How does a small helical protein hold on to a surface that mixes greasy side chains, exposed loop backbone and charged groups? It has to cover the nonpolar parts without stranding polar atoms that would otherwise bond with water. That is the problem posed by this target, a DinB-like domain-containing protein from Bacteroidota, to a ranked series of 84-residue minibinder variants. All structures and binding effects described here come from prediction rather than measurement.

Target sequence: MLRMVDIIHHRESIFEQLRKLDADKKPEFGVMTPQHMVEHLAYVVRFSNGKLPQKLHYRDEKAEKFKQYTIYTDRELMPGFKAPMLGDEPARLVHTDINAALANLHQELEDFDAFFANMPDAKPVSPTLGELDYKEWVIFHNKHFKHHLKQFGLA

Starting binder: GDSALEILRRAYERASARIPEEYRAKLRQAYLMQVDFFERVGDDFEETEDEMEGALFVALAELDPSASSETKAFIAGRVPDLYI

Folding the sequences together gives this model.
């Protein structure tokens, strides 16, 4: 049975779906291609696996309210919300094709697991939510992956 | 400046006037979802009226995956990729 609520701990089912995704599939909205979406997910995973540390972009009070909404309710991510560090255009692609981007995303998730296995008390900073522990990052990534899968009709 | 809720209301009114009547109920649902967000998180956000209108159309697309090709093309042409 597919566990869409806990994508991060049951990640292989998502990779099965993403490998079947037509690389030219049009998003339901926006201008991202499937490869842009995969590379974006990997980029955000790097905030949490020690490879791309972030600083908080919001005042502490705002970040705390956003964290309570995002992590500690069962609401999905707000549709159409634009994070302040992101530009109006998709970031330039760095992988040769979507399969290379998927292999990279898989590696970033393995590095996420290894990072917290080695540093279980770490609290890497989310640029909008502040410090998150392992369980909080899993909740965020589950919602974030689901959000972008919906962009391509996969969730 | 204007609060996020004030900007959102103007964006909603503008979008509502321009969208086919058959989508107005779902647009209102998308609007109320965003009102709930700003009421809980606070309205200290810097989105423009155009960005708020785009976010409403993104939310509409998520609520109605059967939207016409014309409506989807309209949304795709007006909204940059918005994501966390």
């Amino acid at each position: 049975m597919l566990r869409m609520v806990d994508i991060i701990h049951h990640r292989e089912s998502i990779f099965e779906q993403l490998r079947k995704l037509d690389a030219d599939k049009k998003p339901e909205f926006g201008v991202m291609t499937p490869q842009h979406m995969v590379e974006h997910l990997a980029y955000v995973v790097r905030f949490s696996n020690g490879k791309l540390p972030q600083k908080l972009h919001y005042r502490d009070e705002k970040a705390e309210k956003f964290k309570q909404y995002t992590i500690y309710t069962d609401r999905e991510l707000m549709p159409g919300f634009k994070a302040p560090m992101l530009g109006d255009e998709p970031a330039r692609l760095v992988h040769t094709d979507i399969n290379a981007a998927l292999a990279n995303l898989h590696q970033e998730l393995e590095d996420f697991d290894a990072f917290f296995a080695n540093m279980p008390d770490a609290k890497p900073v989310s640029p909008t939510l502040g410090e998150l522990d392992y369980k909080e990052w899993v909740i965020f990534h589950n919602k974030h992956f689901k959000h972008h899968l919906k962009q391509f009709g996969l969730a | 400046g204007d609060s996020a809720l004030e900007i959102l209301r103007r964006a909603y009114e503008r979008a509502s006037a321009r969208i086919p009547e058959e989508y107005r109920a779902k647009l209102r649902q998308a609007y109320l979802m965003q009102v709930d967000f700003f009421e809980r998180v606070g309205d200290d956000f810097e989105e423009t009226e155009d960005e708020m209108e785009g976010a409403l159309f993104v939310a509409l697309a998520e609520l109605d995956p059967s939207a016409s090709s014309e409506t989807k093309a309209f949304i795709a042409g007006r909204v940059p990729d918005l994501y966390i």

The starting binder meets the target mainly through its second and third helices and its C-terminal tail. Each variant is built on the current lead, the best design so far, and compared with it.

L82S is computed to be neutral. In the binder's tail, leucine rests against target Gly80 and Lys82, whereas serine makes a backbone-to-backbone hydrogen bond with target Ala83. The exchange may be roughly even, and the starting design remains the current lead.

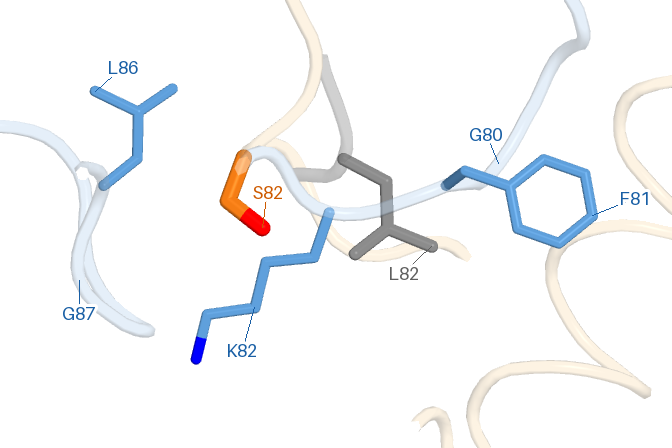
L82S near target Gly80, Phe81 and Lys82, with the old side chain in gray, the new one in orange and target residues in blue. Dashes in these pictures mark polar contacts in a single prediction; the description keeps to bonds found in a majority of the models.

V41I+V58F+D81M is expected to hurt. In the current lead, binder Val41 meets target Phe66 and Tyr69, binder Val58 meets target Phe29 and Pro79, and binder Asp81 hydrogen-bonds to target Met32 and Gln151. The variant cannot be placed reliably on the target, so its contacts offer no explanation, and it is dropped.

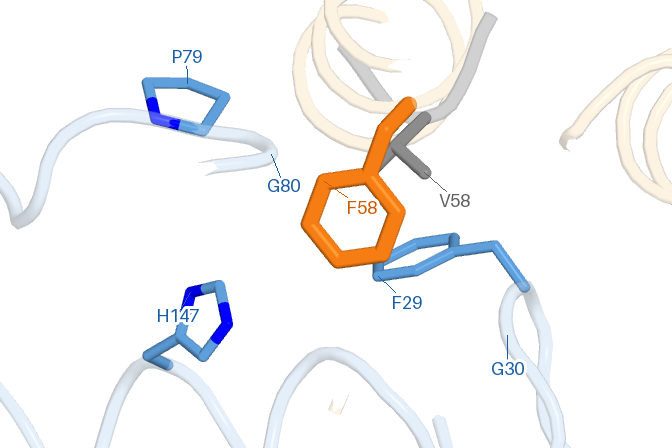
V58F beside target Phe29, Pro79 and His147.

D81E+I84Q is expected to make little difference. Binder Glu81 gives up the aspartate's hydrogen bonds, while Gln84 loses the isoleucine's contacts with target Phe81 and His144. The binder shifts, losing a salt bridge to target Lys150 but gaining one to target Lys62, perhaps in compensation. Neither replacement is kept.

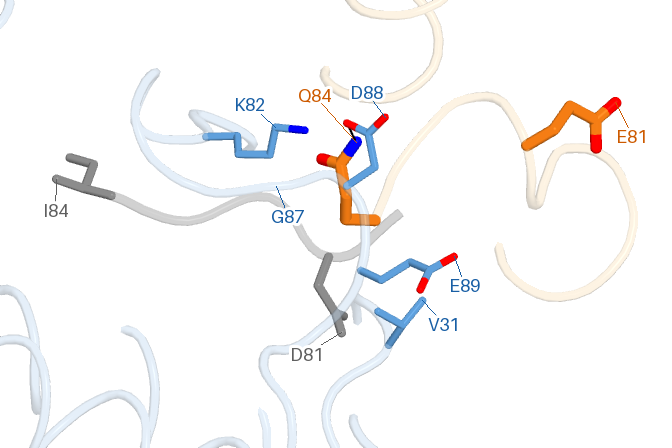
D81E+I84Q near target Val31, Asp88 and Glu89, with the old binder laid onto the new pose.

Q34Y is computed to be favorable. Glutamine, on the binder's second helix, touches only target Met78. Tyrosine also reaches target Pro79 and hydrogen-bonds to the backbone of Pro79 and Phe81 as the binder settles into a new position. A ring tipped with a hydroxyl plausibly suits a loop that offers both nonpolar surface and peptide groups. This variant becomes the current lead.

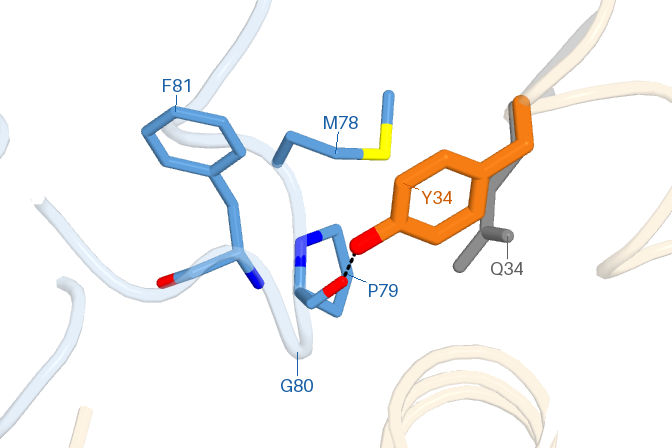
Q34Y with target Met78, Pro79, Gly80 and Phe81.

For E51T+G77D+L82S, the computed effect is neutral. None of these binder positions holds the target consistently in the current lead, and afterward Ser82 only grazes target Lys82 and Asp88. Small gains and losses elsewhere may cancel, and the current lead stands.

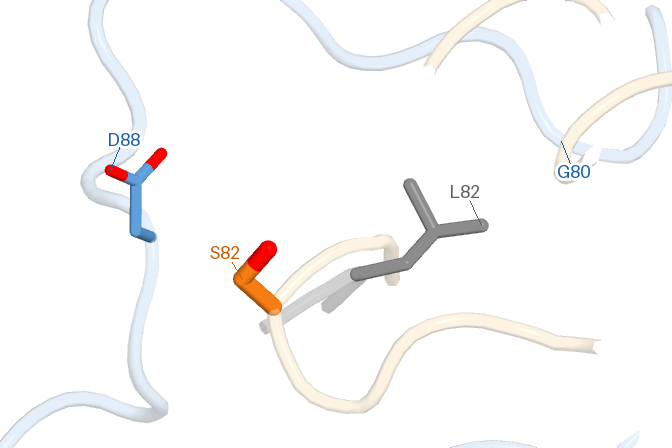
L82S with target Gly80 and Asp88.

L82S alone, now alongside binder Tyr34, is expected neither to help nor to hurt. Where leucine has no lasting contact, serine lies against target Asp88 and bonds with it backbone to backbone. Such a bond may merely replace one with water. Leucine stays.

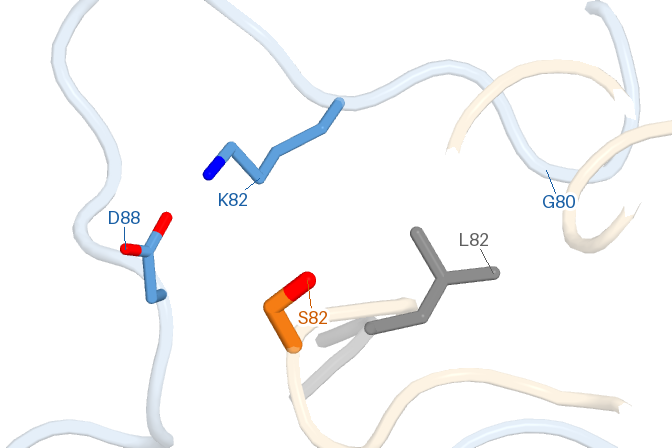
L82S near target Gly80, Lys82 and Asp88.

V41M+A55L is computed to be unfavorable and is set aside. Binder Met41 keeps target Phe66 but trades Tyr69 for Lys65, and Leu55, on the binder's third helix, extends from target Gly80 to Phe81. Binder Tyr34 loses its hydrogen bond to target Phe81, although nearby packing grows. The longer side chains may disturb the fit, but their effects cannot be separated.

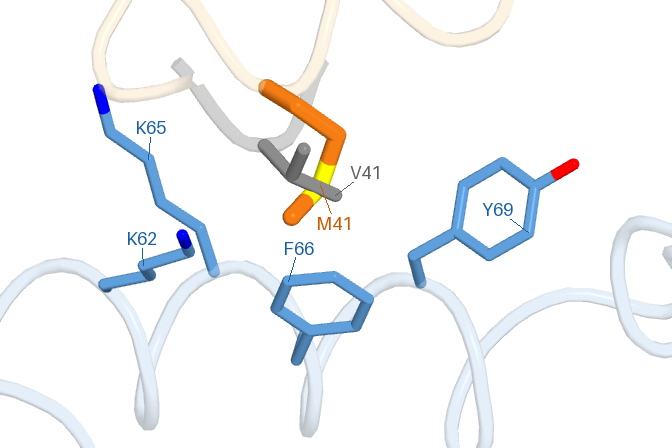
V41M among target Lys62, Lys65, Phe66 and Tyr69.

G77D is expected to leave binding about the same. Neither glycine nor aspartate engages the target from this binder loop. A new backbone hydrogen bond from binder Ile84 to target His148 brings no evident benefit, and glycine is retained.

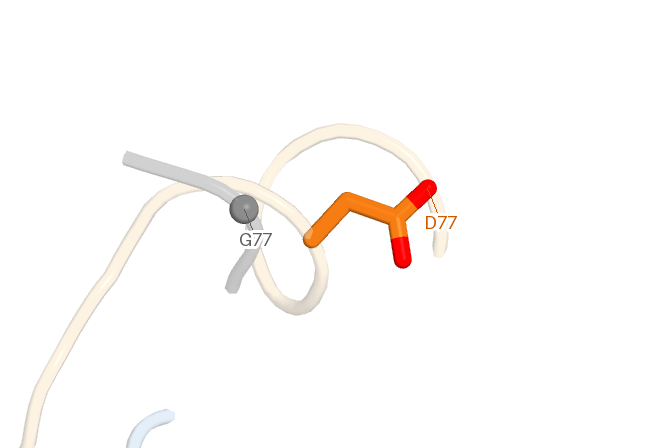
G77D, with no target residue close enough to draw.

E47V+A59V is expected to help. In the loop after the binder's second helix, glutamate only brushes target Phe81 and Lys82, while valine sits against Phe81. On the third helix, binder Val59 keeps alanine's contact with target Pro79 using a larger side chain. Binder Tyr34 and Phe38 also close in on target Phe81, though Tyr34 loses its hydrogen bond there. Better nonpolar coverage is a likely reason, and the pair shares the credit as both enter the current lead.

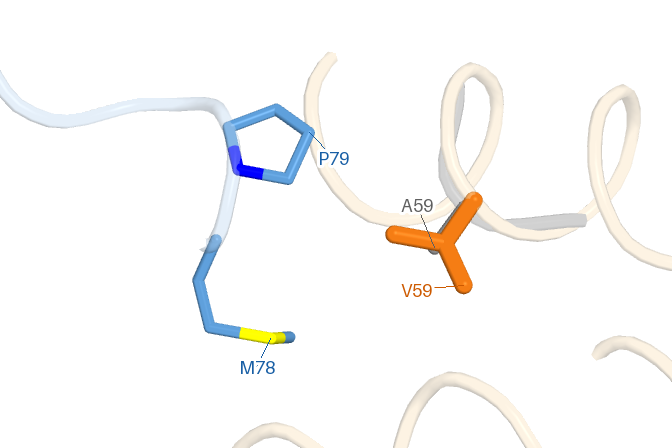
A59V beside target Met78 and Pro79, with the old binder laid onto the new pose.

M33W+V58P is computed to be strongly unfavorable. Binder Trp33 keeps methionine's contact with target Met78 and adds a hydrogen bond to target Tyr69, but binder Pro58 retains only target Phe29, losing Pro79. Binder Tyr34 and Val47 both come off target Phe81. Proline lacks the amide hydrogen that a helix needs and may distort the third helix, though the bulky tryptophan could contribute. Both are discarded.

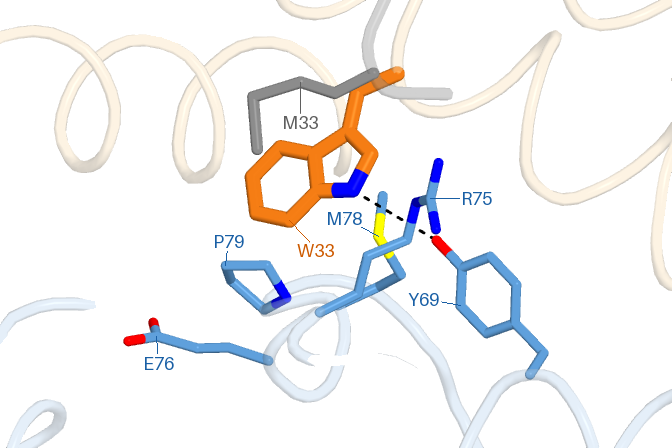
M33W near target Tyr69, Arg75 and Met78.

No appreciable change is expected from L5I+P65E. These positions, on the binder's first and fourth helices, make no persistent contact with the target before or after, which probably explains the indifference. The current lead is unchanged.

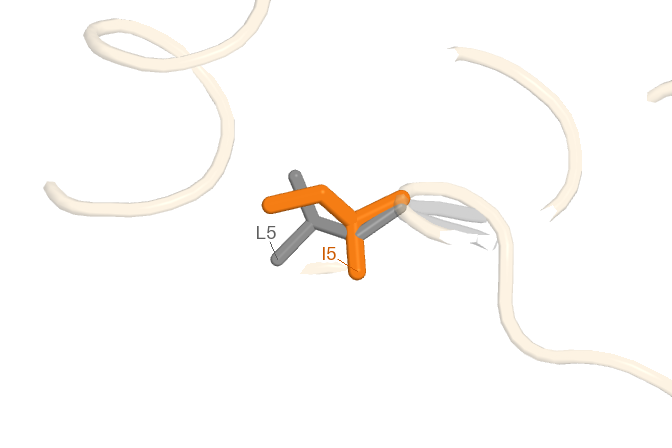
L5I, with no target residue within drawing distance.

P80A is expected to hurt. This binder tail residue skims target Gly30 as proline, and Gly30 and Val31 as alanine; elsewhere, binder Met33 loses target Met78. The local contacts explain little. Proline restricts the backbone and may hold the tail in a useful shape, and it stays.

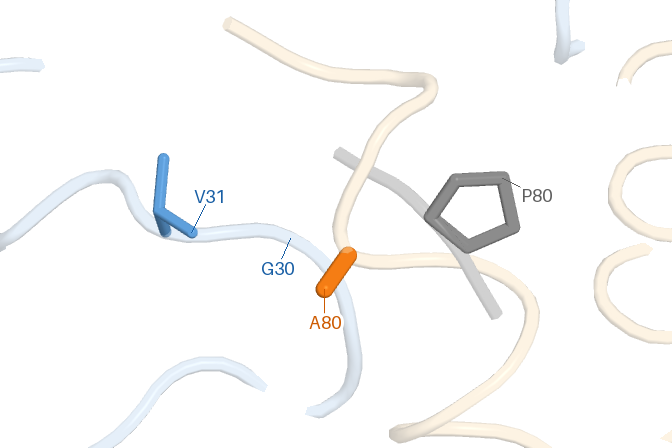
P80A next to target Gly30 and Val31.

V41L+V79M is expected to hurt a great deal. Binder Leu41 meets target Phe66 and Tyr69 just as valine does, and binder position 79 goes from a glancing contact with target Gly30 to lying against Pro79 and Gly80. These contacts do not account for the loss. Crowding at either position is possible, and both valines remain.

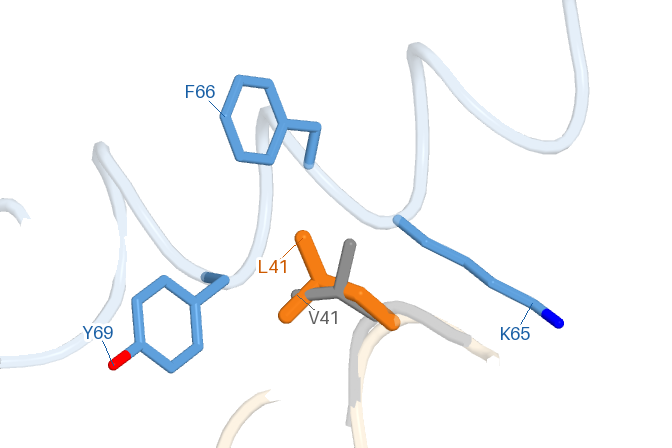
V41L with target Lys65, Phe66 and Tyr69.

The computed effect of M33F is unfavorable. Both side chains reach target Met78 from the binder's second helix, and binder Glu51 even gains a salt bridge to target Lys82, so the contacts give no clear cause. Flexible methionine, which is kept, may fit better than a rigid ring.

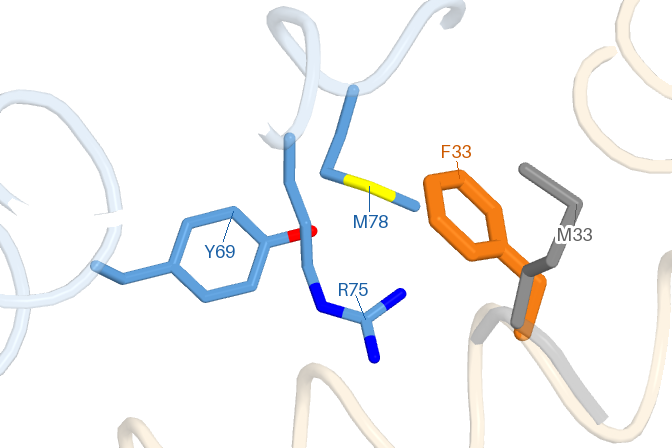
M33F beside target Tyr69, Arg75 and Met78.

E51T+D81N+L82S is computed to be favorable. Binder Asp81, by now touching only target Val31, becomes an asparagine that nestles against target Gly30, Val31 and Met32. It hydrogen-bonds to the backbone of the latter two, and its own backbone bonds to target Gln151. At two previously disengaged binder positions, Thr51 meets target Gly80 and Ser82 lightly touches its surroundings. Binder Pro80 now lies along target Gly80, Phe81 and Lys82.

A neutral amide can both donate and accept hydrogen bonds, and may be easier to bury against backbone than a carboxylate. The earlier neutral results for E51T and L82S make D81N a tempting explanation, but it is not tested alone and the background differs. All three pass into the current lead.

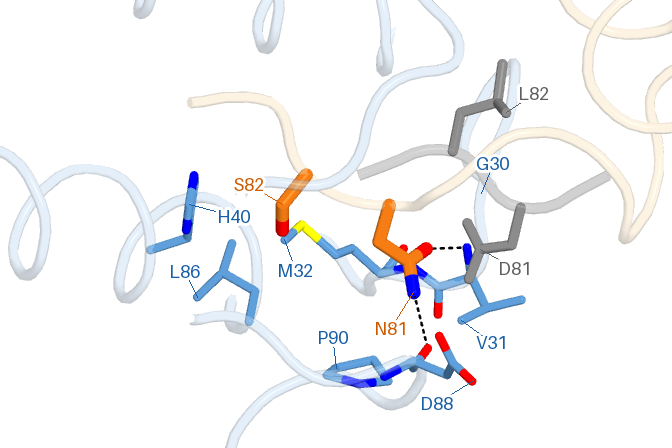
D81N+L82S near target Gly30, Val31 and Met32, with the old binder laid onto the new pose.

Y34M is expected to hurt. Methionine keeps target Met78 but gives up the tyrosine's contacts with target Pro79 and Phe81, including the hydrogen bond to the Pro79 backbone. A new salt bridge between binder Asp44 and target Lys62 apparently cannot make up for this, so tyrosine stays.

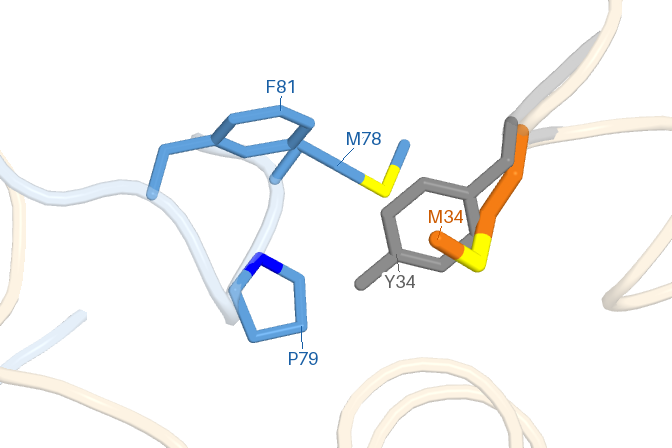
Y34M with target Met78, Pro79 and Phe81.

The best design overall carries Q34Y+E47V+E51T+A59V+D81N+L82S. It is computed to be far more favorable than the start, and its interface is predicted with confidence.

Final binder: GDSALEILRRAYERASARIPEEYRAKLRQAYLMYVDFFERVGDDFEVTEDTMEGALFVVLAELDPSASSETKAFIAGRVPNSYI

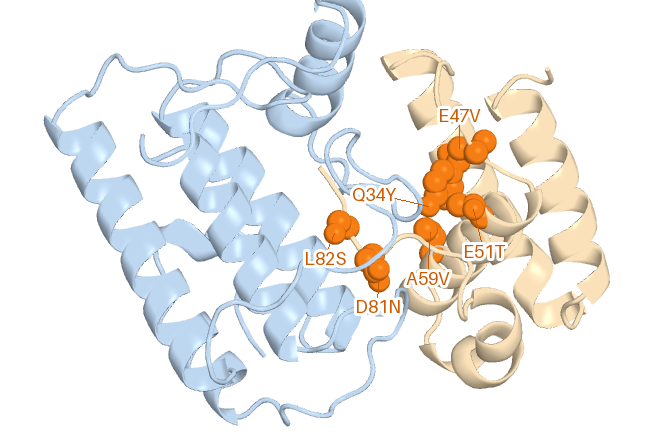
The whole final complex, with the target in pale blue, the binder in pale orange and side chains that differ from the start as orange spheres.

The predictions favor a binder that covers the target loop from Met78 to Phe81 with nonpolar side chains while bonding to its backbone. Tyrosine at binder position 34 does both and has the clearest support. Around it sit binder Met33, Phe37, Phe38, Phe45 and Tyr83, with Val47 and Val59 favored as a pair. In the tail, the predictions favor a rigid Pro80 and, together with Thr51 and Ser82, a neutral Asn81 against the backbone of target Val31 and Met32. Acidic binder residues Asp36 and Glu62 supply salt bridges to target Arg75 and Lys150, though neither is varied here.

The replacements to avoid are an aromatic ring at binder position 33, methionine at 34 and alanine at 80. Larger side chains at 41, 55 and 79, methionine at 81, and phenylalanine or proline at 58 also deserve caution, although each appears only in combinations. Added bulk is no guarantee of better predicted binding at this site, and the favored design keeps compact valines at 41, 58 and 79.